# A helical minibinder against the UPF0125 protein DEP36_10725

The target was the UPF0125 protein DEP36_10725 from Pseudomonadota: MGNDNAPNPATIRIEVAYAQPDRQLIIPVEIPEGTTLEQAIIQSRIHEQFPEIQPQTAKVGVFGKLSKLSAIARTGDRIEIYRPLLADPKEVRKKRAAEGKQMRRGGGDLESGSD

The starting design was a 73-residue minibinder: QSDEELIAEIKETQEKRAAKLGVDMKKFKAEAEELIKKAKKALKEEGIDEDEEMAIINTLELDIFRAMQRLLQ

Every structure and binding effect described here came from computation, and none was measured.

The binder laid helix 3 across the target's strands and neighbouring loops. Early in that helix, M54, A55 and N58 gathered around target Y82, and further along L62 rested on target A17, Y18, A19 and E80. Binder D51, E61, D63 and R66 formed salt bridges with target K59, R83, R78 and E15, respectively. Below, residues belong to the binder unless marked as the target's.

## Helix 3 and its surroundings

Trial 1, R17Q with E50P, was predicted to weaken binding relative to the starting design. Neither position, in helix 1 and at the start of helix 3, held a steady target contact before or after, so the contacts did not explain the loss.

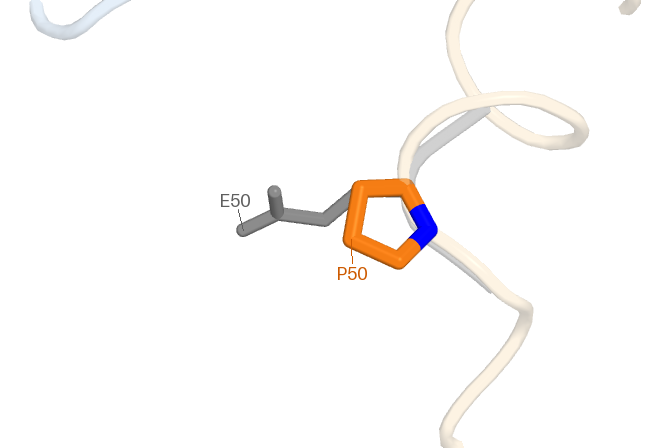
E50P, with the old side chain gray and the new one orange; target residues, blue in other close-ups, are too distant to appear. Here and below, any dashes link polar atoms that lie close in one sampled model; the text follows the consensus of the predictions, so the two can differ.

Trial 2 combined N58W and F65H and was expected to hurt badly. N58 had hydrogen-bonded to the backbone of target R83, while F65 had covered target Q24 and I26. The variant could not be placed reliably, leaving added bulk at 58 and added polarity at 65 as possible causes.

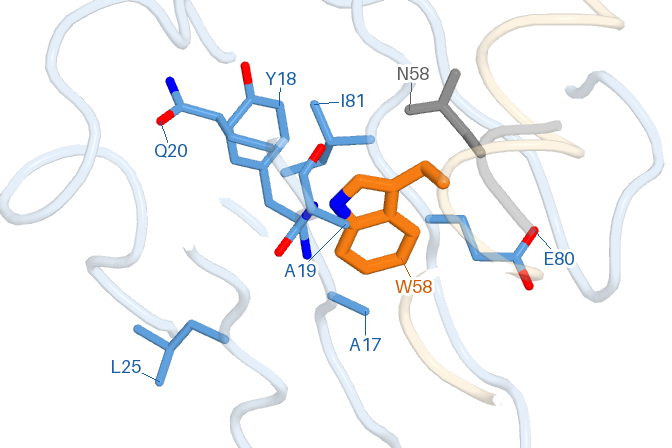
N58W, laid onto the earlier pose, near target Y18, A19, Q20 and I81.

In trial 3, E50P and T59S were predicted to strengthen binding, and this design became the current lead. P50 made no steady contact. In mid-helix, S59 kept threonine's hydrogen bonds to target E80 and the target G64 backbone, and added bonds to target R78 through both side chain and backbone. Losing a methyl group may have eased the fit at this polar spot, although proline could also have helped start the helix.

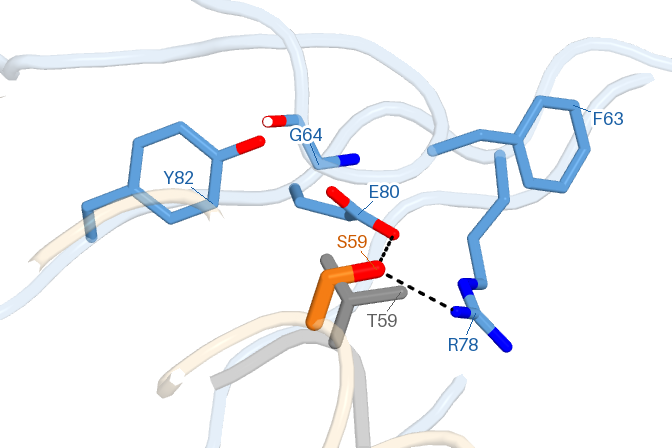
T59S among target G64, R78 and E80.

K40N and R66V, in trial 4, were expected to hurt. R66 had paired with target E15 and leaned on target I26, whereas valine only grazed target I26 and R78. S59 also lost its backbone bond to target R78, and N40 in helix 2 merely brushed target L85. The missing salt bridge was a plausible cause.

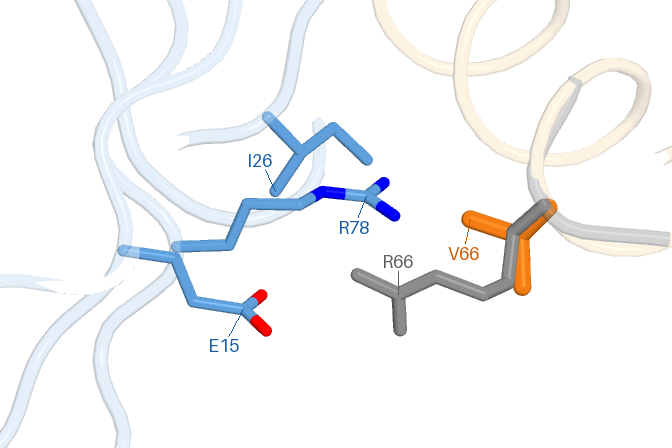
R66V beside target E15, I26 and R78.

## Position 61 and the loop before helix 3

Trial 5 brought together R17Q, I48V and E61Q, and was predicted to weaken binding. Position 17 and loop position 48 had no lasting target contact in either form. Q61 gave up the salt bridge to target R83 and hardly reached that residue, apparently gaining nothing in return.

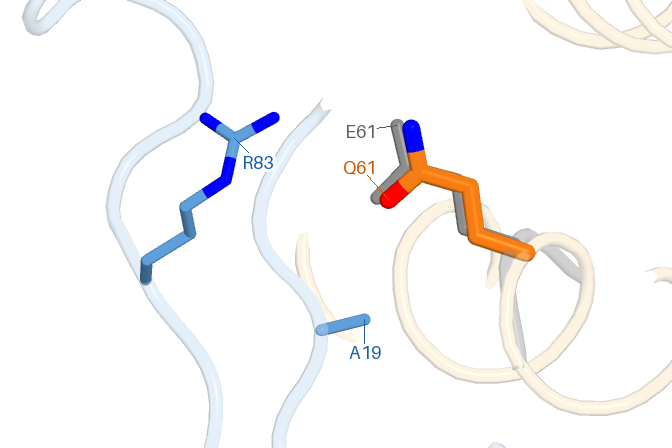
E61Q near target A19 and R83.

Trial 6 paired D49T with E61Q and was predicted to strengthen binding greatly, making it the current lead. T49, in the loop, had no steady contact, but the binder shifted. Q61 now lay against target A19 and hydrogen-bonded to target Q24 and the target Q20 backbone. Q14 also bonded to target Q24, L6 met target L85, and D51 met target L66, while S59 lost its backbone bond to target R78.

Unlike glutamate, glutamine can donate hydrogen bonds as well as accept them, which probably suited this new setting. Yet E61Q had also been part of trial 5, so it could not take the credit alone.

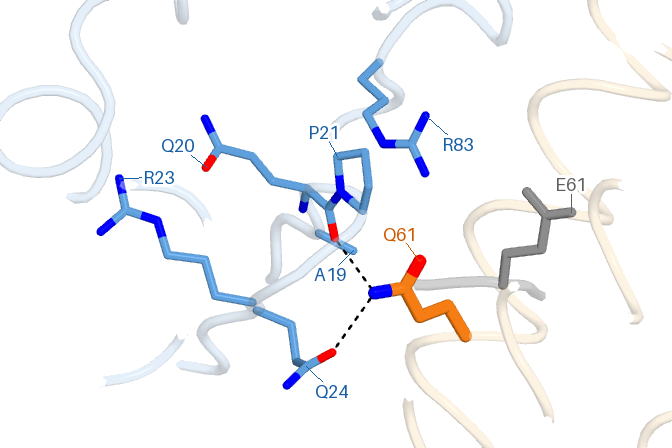
E61Q, with the old binder laid onto the new pose, near target A19, Q20, Q24 and R83.

## The strand face and the Y82 loop

In trial 7, Q61L and L62E were expected to hurt severely, and no dependable pose emerged. Leucine could not make the side-chain hydrogen bonds of Q61. L62 had sat on target A17, A19, I26 and E80, so glutamate there would probably have buried a charge beside another acid.

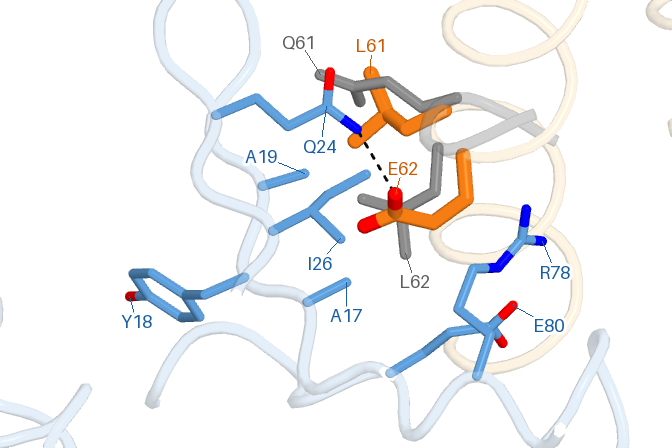
L62E and Q61L facing target A17, A19, Q24 and E80.

Trial 8, with E52L, L62F and R66F, was predicted to weaken binding sharply. E52 had only skimmed target L66, but the other edits enlarged a central side chain and removed the charge partner of target E15. With the binder's placement uncertain, crowding remained a guess.

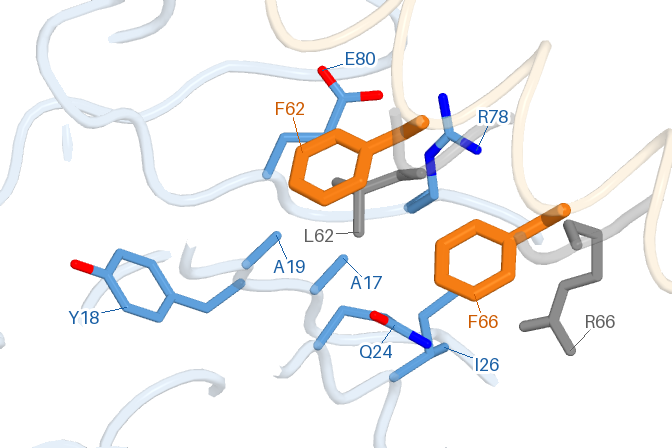
L62F and R66F near target A17, A19, I26 and R78.

L62H and F65M were expected to hurt greatly in trial 9. H62 still lay on target A17, A19 and E80, trading target I26 for Y18, and M65 still covered target Q24 and I26. Q61 even gained a backbone bond to target Q24. Such similar contacts explained little, though polar histidine may have been a poor match for the alanine surface.

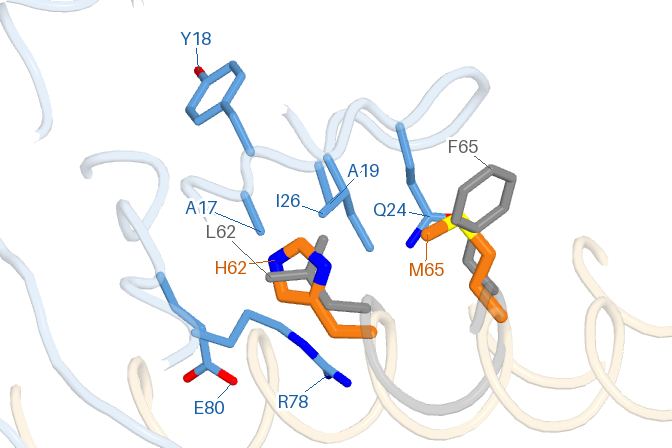
L62H and F65M against target A17, A19, Q24 and I26.

Trial 10 introduced M54R, A55M and L62A, with a large predicted weakening of binding. M54 and A55 had both nestled against target Y82, and A55 also against target L66. No reliable pose was found. New charge at 54, extra bulk at 55 or a cavity at 62 could each have contributed.

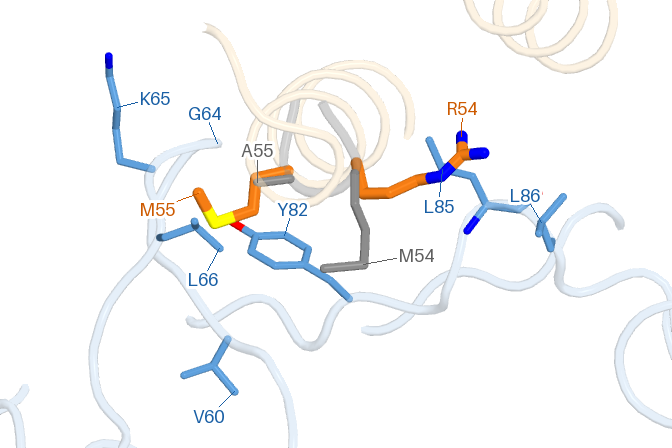
M54R and A55M, laid onto the earlier pose, near target L66, Y82 and L85.

For trial 11, L62F and R66I were expected to hurt substantially. F62 stayed on the strand face, touching target Y18 in place of I26. I66 contacted target I26 and R78 but could not pair with target E15. Hydrophobic contact apparently did not make up for leucine's shape, arginine's charge or both.

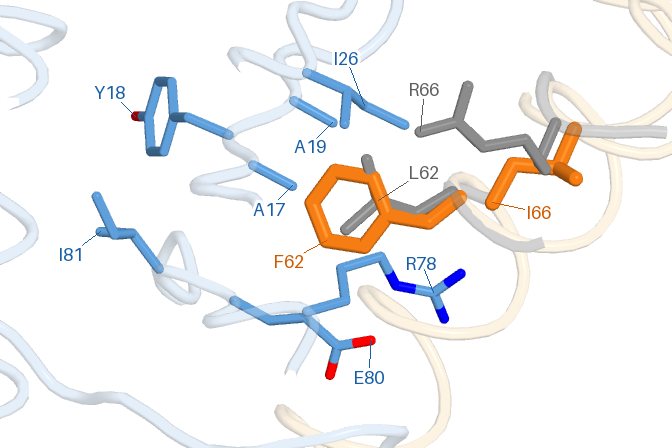
L62F and R66I over target Y18, A19, I26 and R78.

## Around target K59, G64 and L66

Trial 12 made the edits K20T, D51L and A55L and was predicted to weaken binding markedly. K20 in helix 1 had lacked steady contacts, whereas D51 had paired with target K59 and A55 had fitted against target L66 and Y82. The variant had no trustworthy pose, perhaps through lost charge pairing or crowding at 55.

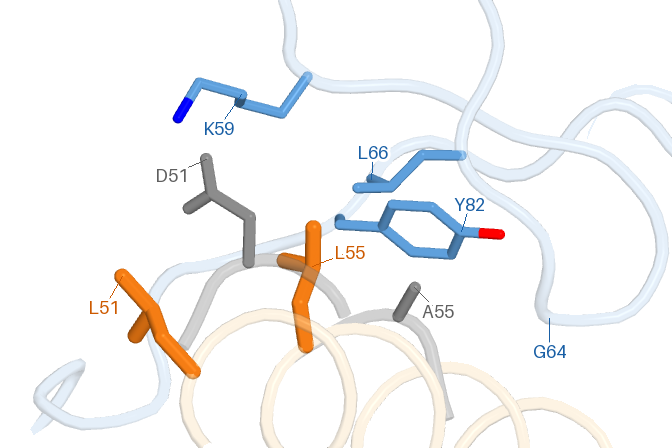
A55L and D51L, laid onto the earlier pose, beside target K59, L66 and Y82.

In trial 13, D51L with Q69F was expected to hurt heavily, and the pose was again unresolved. Q69 had scarcely reached target I26, so suspicion fell on losing the salt bridge between D51 and target K59, although that edit was not isolated.

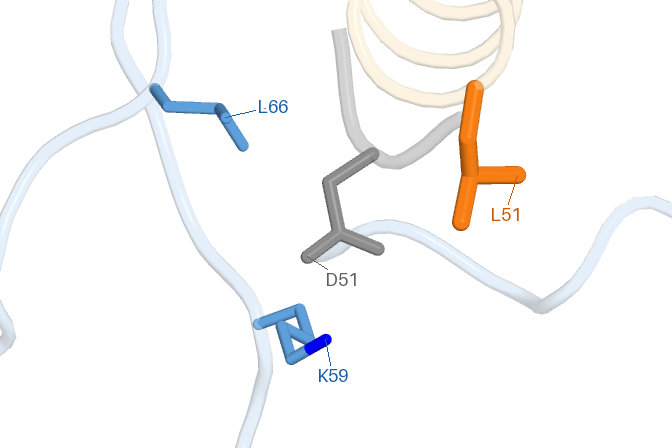
D51L, laid onto the earlier pose, near target K59 and L66.

L6Q and S59T, in trial 14, were predicted to weaken binding. Q6 in helix 1 kept leucine's contact with target L85. Threonine retained the bonds to target G64 and E80 but lost the one to target R78. This mirrored trial 3 and supported serine, though both comparisons included a second edit.

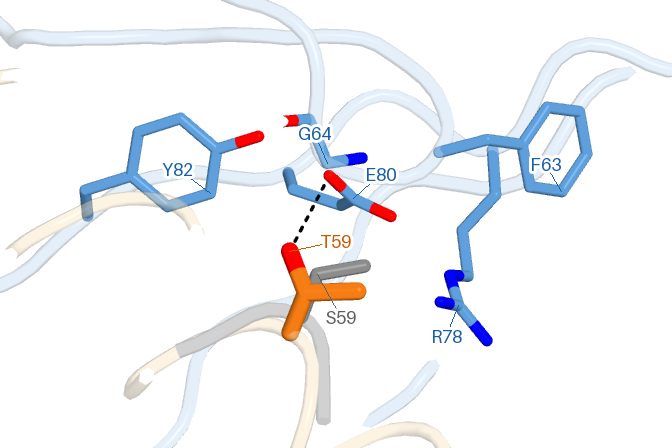
S59T among target G64, R78 and E80.

Trial 15 joined D51N to L62E and was expected to hurt severely. Asparagine removed the charge facing target K59, while glutamate put one on the largely nonpolar patch by target E80. Either might explain why the binder could not be positioned with confidence.

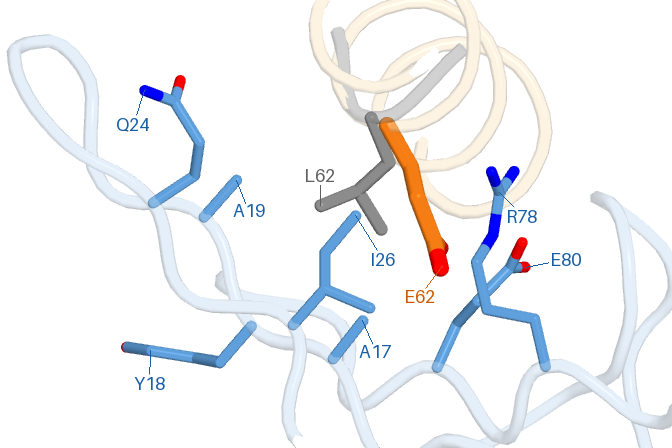
L62E, laid onto the earlier pose, near target A17, A19, I26 and E80.

## The target loops at D22 and R83

Trial 16 combined K11R, R17Q and N58Q, was predicted to strengthen binding, and supplied the current lead. Position 11 remained without steady contact. Q17 now hydrogen-bonded to target Q24 and the target D22 backbone. Q58 preserved asparagine's contacts with target Y82 and the target R83 backbone, and its longer side chain also rested against that arginine. The gain came despite R66 lying near the like charge of target R78.

R17Q had made no such bonds in trials 1 and 5, so the shift in trial 6 may have brought it within reach. Its share of the gain could not be separated from the others.

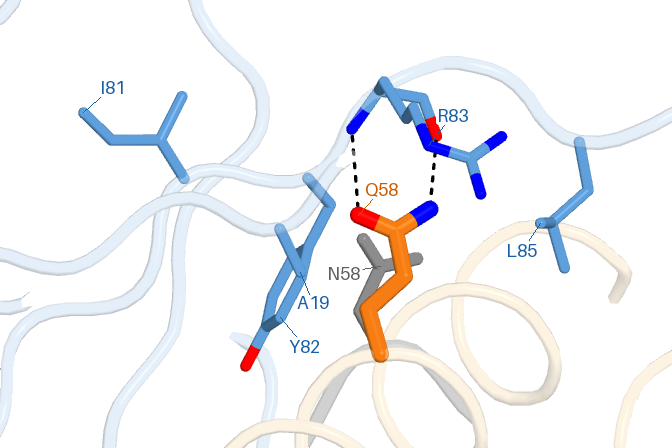
N58Q beside target Y82 and R83.

In trial 17, M54D and D63Y were expected to hurt greatly. M54 had lain across target Y82 and R83, and D63 had paired with target R78. No convincing pose remained, plausibly because aspartate lacked methionine's nonpolar reach and tyrosine lacked the negative charge.

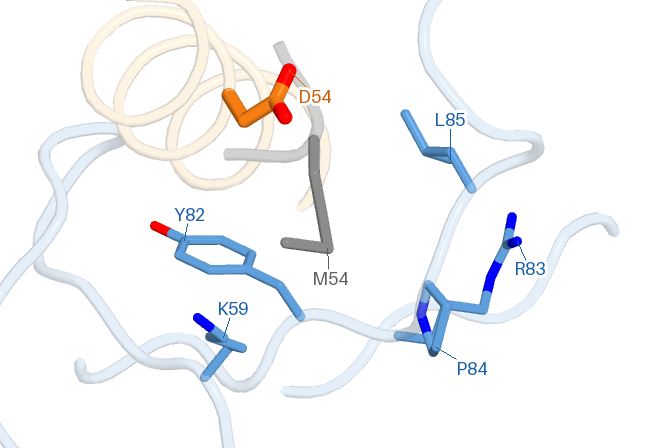
M54D, laid onto the earlier pose, near target K59, Y82 and R83.

Q58W and Q61I were predicted to weaken binding in trial 18. In a shifted pose, tryptophan kept the bond to the target R83 backbone and spread onto target A19, Q20, P21 and L85, while E53 also reached target L85. However, I61 touched target Q24 without glutamine's hydrogen bonds, Q17 lost its bond to that residue, and D51 lost its packing against target K59. Broader packing seemed not to repay these losses.

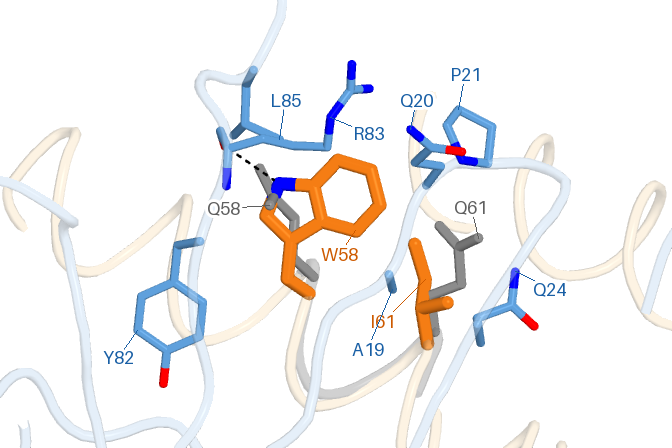
Q58W and Q61I, with the old binder laid onto the new pose, near target P21, Q24, Y82 and R83.

Trial 19, with E53Y, Q58E and F65H, was expected to hurt badly. The binder moved, and position 53 held no steady contact before or after. E58 still touched target Y82 but lost the bond to the target R83 backbone, perhaps because glutamate cannot donate one. H65 let go of target Q24 and I26. R66 no longer sat near target R78, but any relief was insufficient.

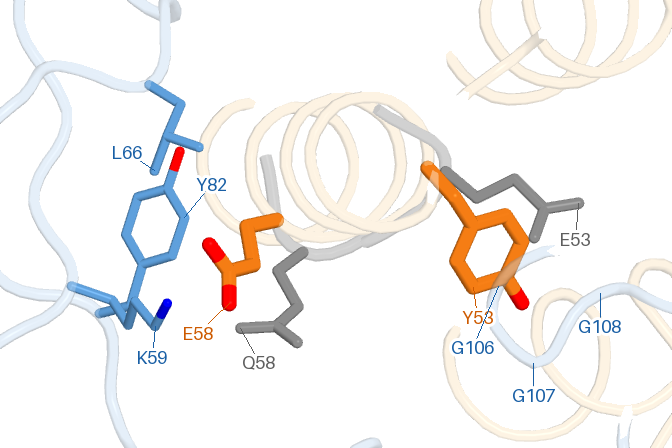
Q58E and E53Y, with the old binder laid onto the new pose, near target K59, L66 and Y82.

## The whole interface

The best design came from trial 16 and carried K11R, R17Q, D49T, E50P, N58Q, T59S and E61Q. It was predicted to bind far better than the starting design, with a confidently modelled interface.

Its sequence was: QSDEELIAEIRETQEKQAAKLGVDMKKFKAEAEELIKKAKKALKEEGITPDEEMAIIQSLQLDIFRAMQRLLQ

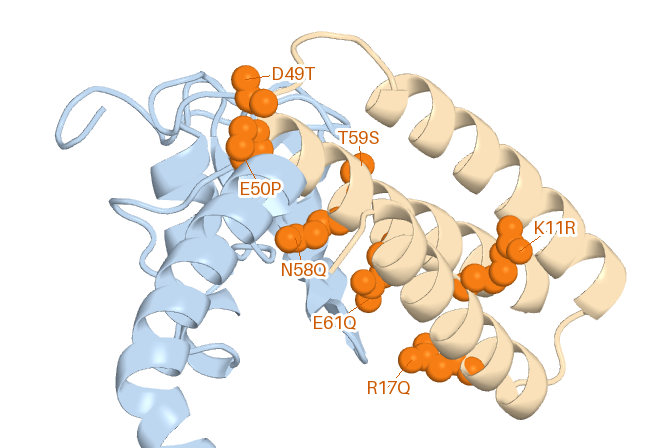
The final complex, with the target pale blue, the binder pale orange and side chains changed from the start as orange spheres.

The predictions favored a helix with closely fitted nonpolar side chains: L62 on target A17, A19 and I26, F65 on target Q24 and I26, and M54 and a small A55 against target Y82. Around these they favored neutral hydrogen-bonding groups, with Q58 at the target R83 backbone, S59 at target G64, R78 and E80, and Q14, Q17 and Q61 converging on target Q24. Charged D51, D63 and R66 matched target K59, R78 and E15.

Because edits always came in groups, preferences at single positions remained inferences. The changes to avoid, by these predictions, were replacing L62 or F65, putting charge at 54, enlarging A55, removing those salt bridges, and exchanging the amides at 58 and 61 for hydrophobic bulk.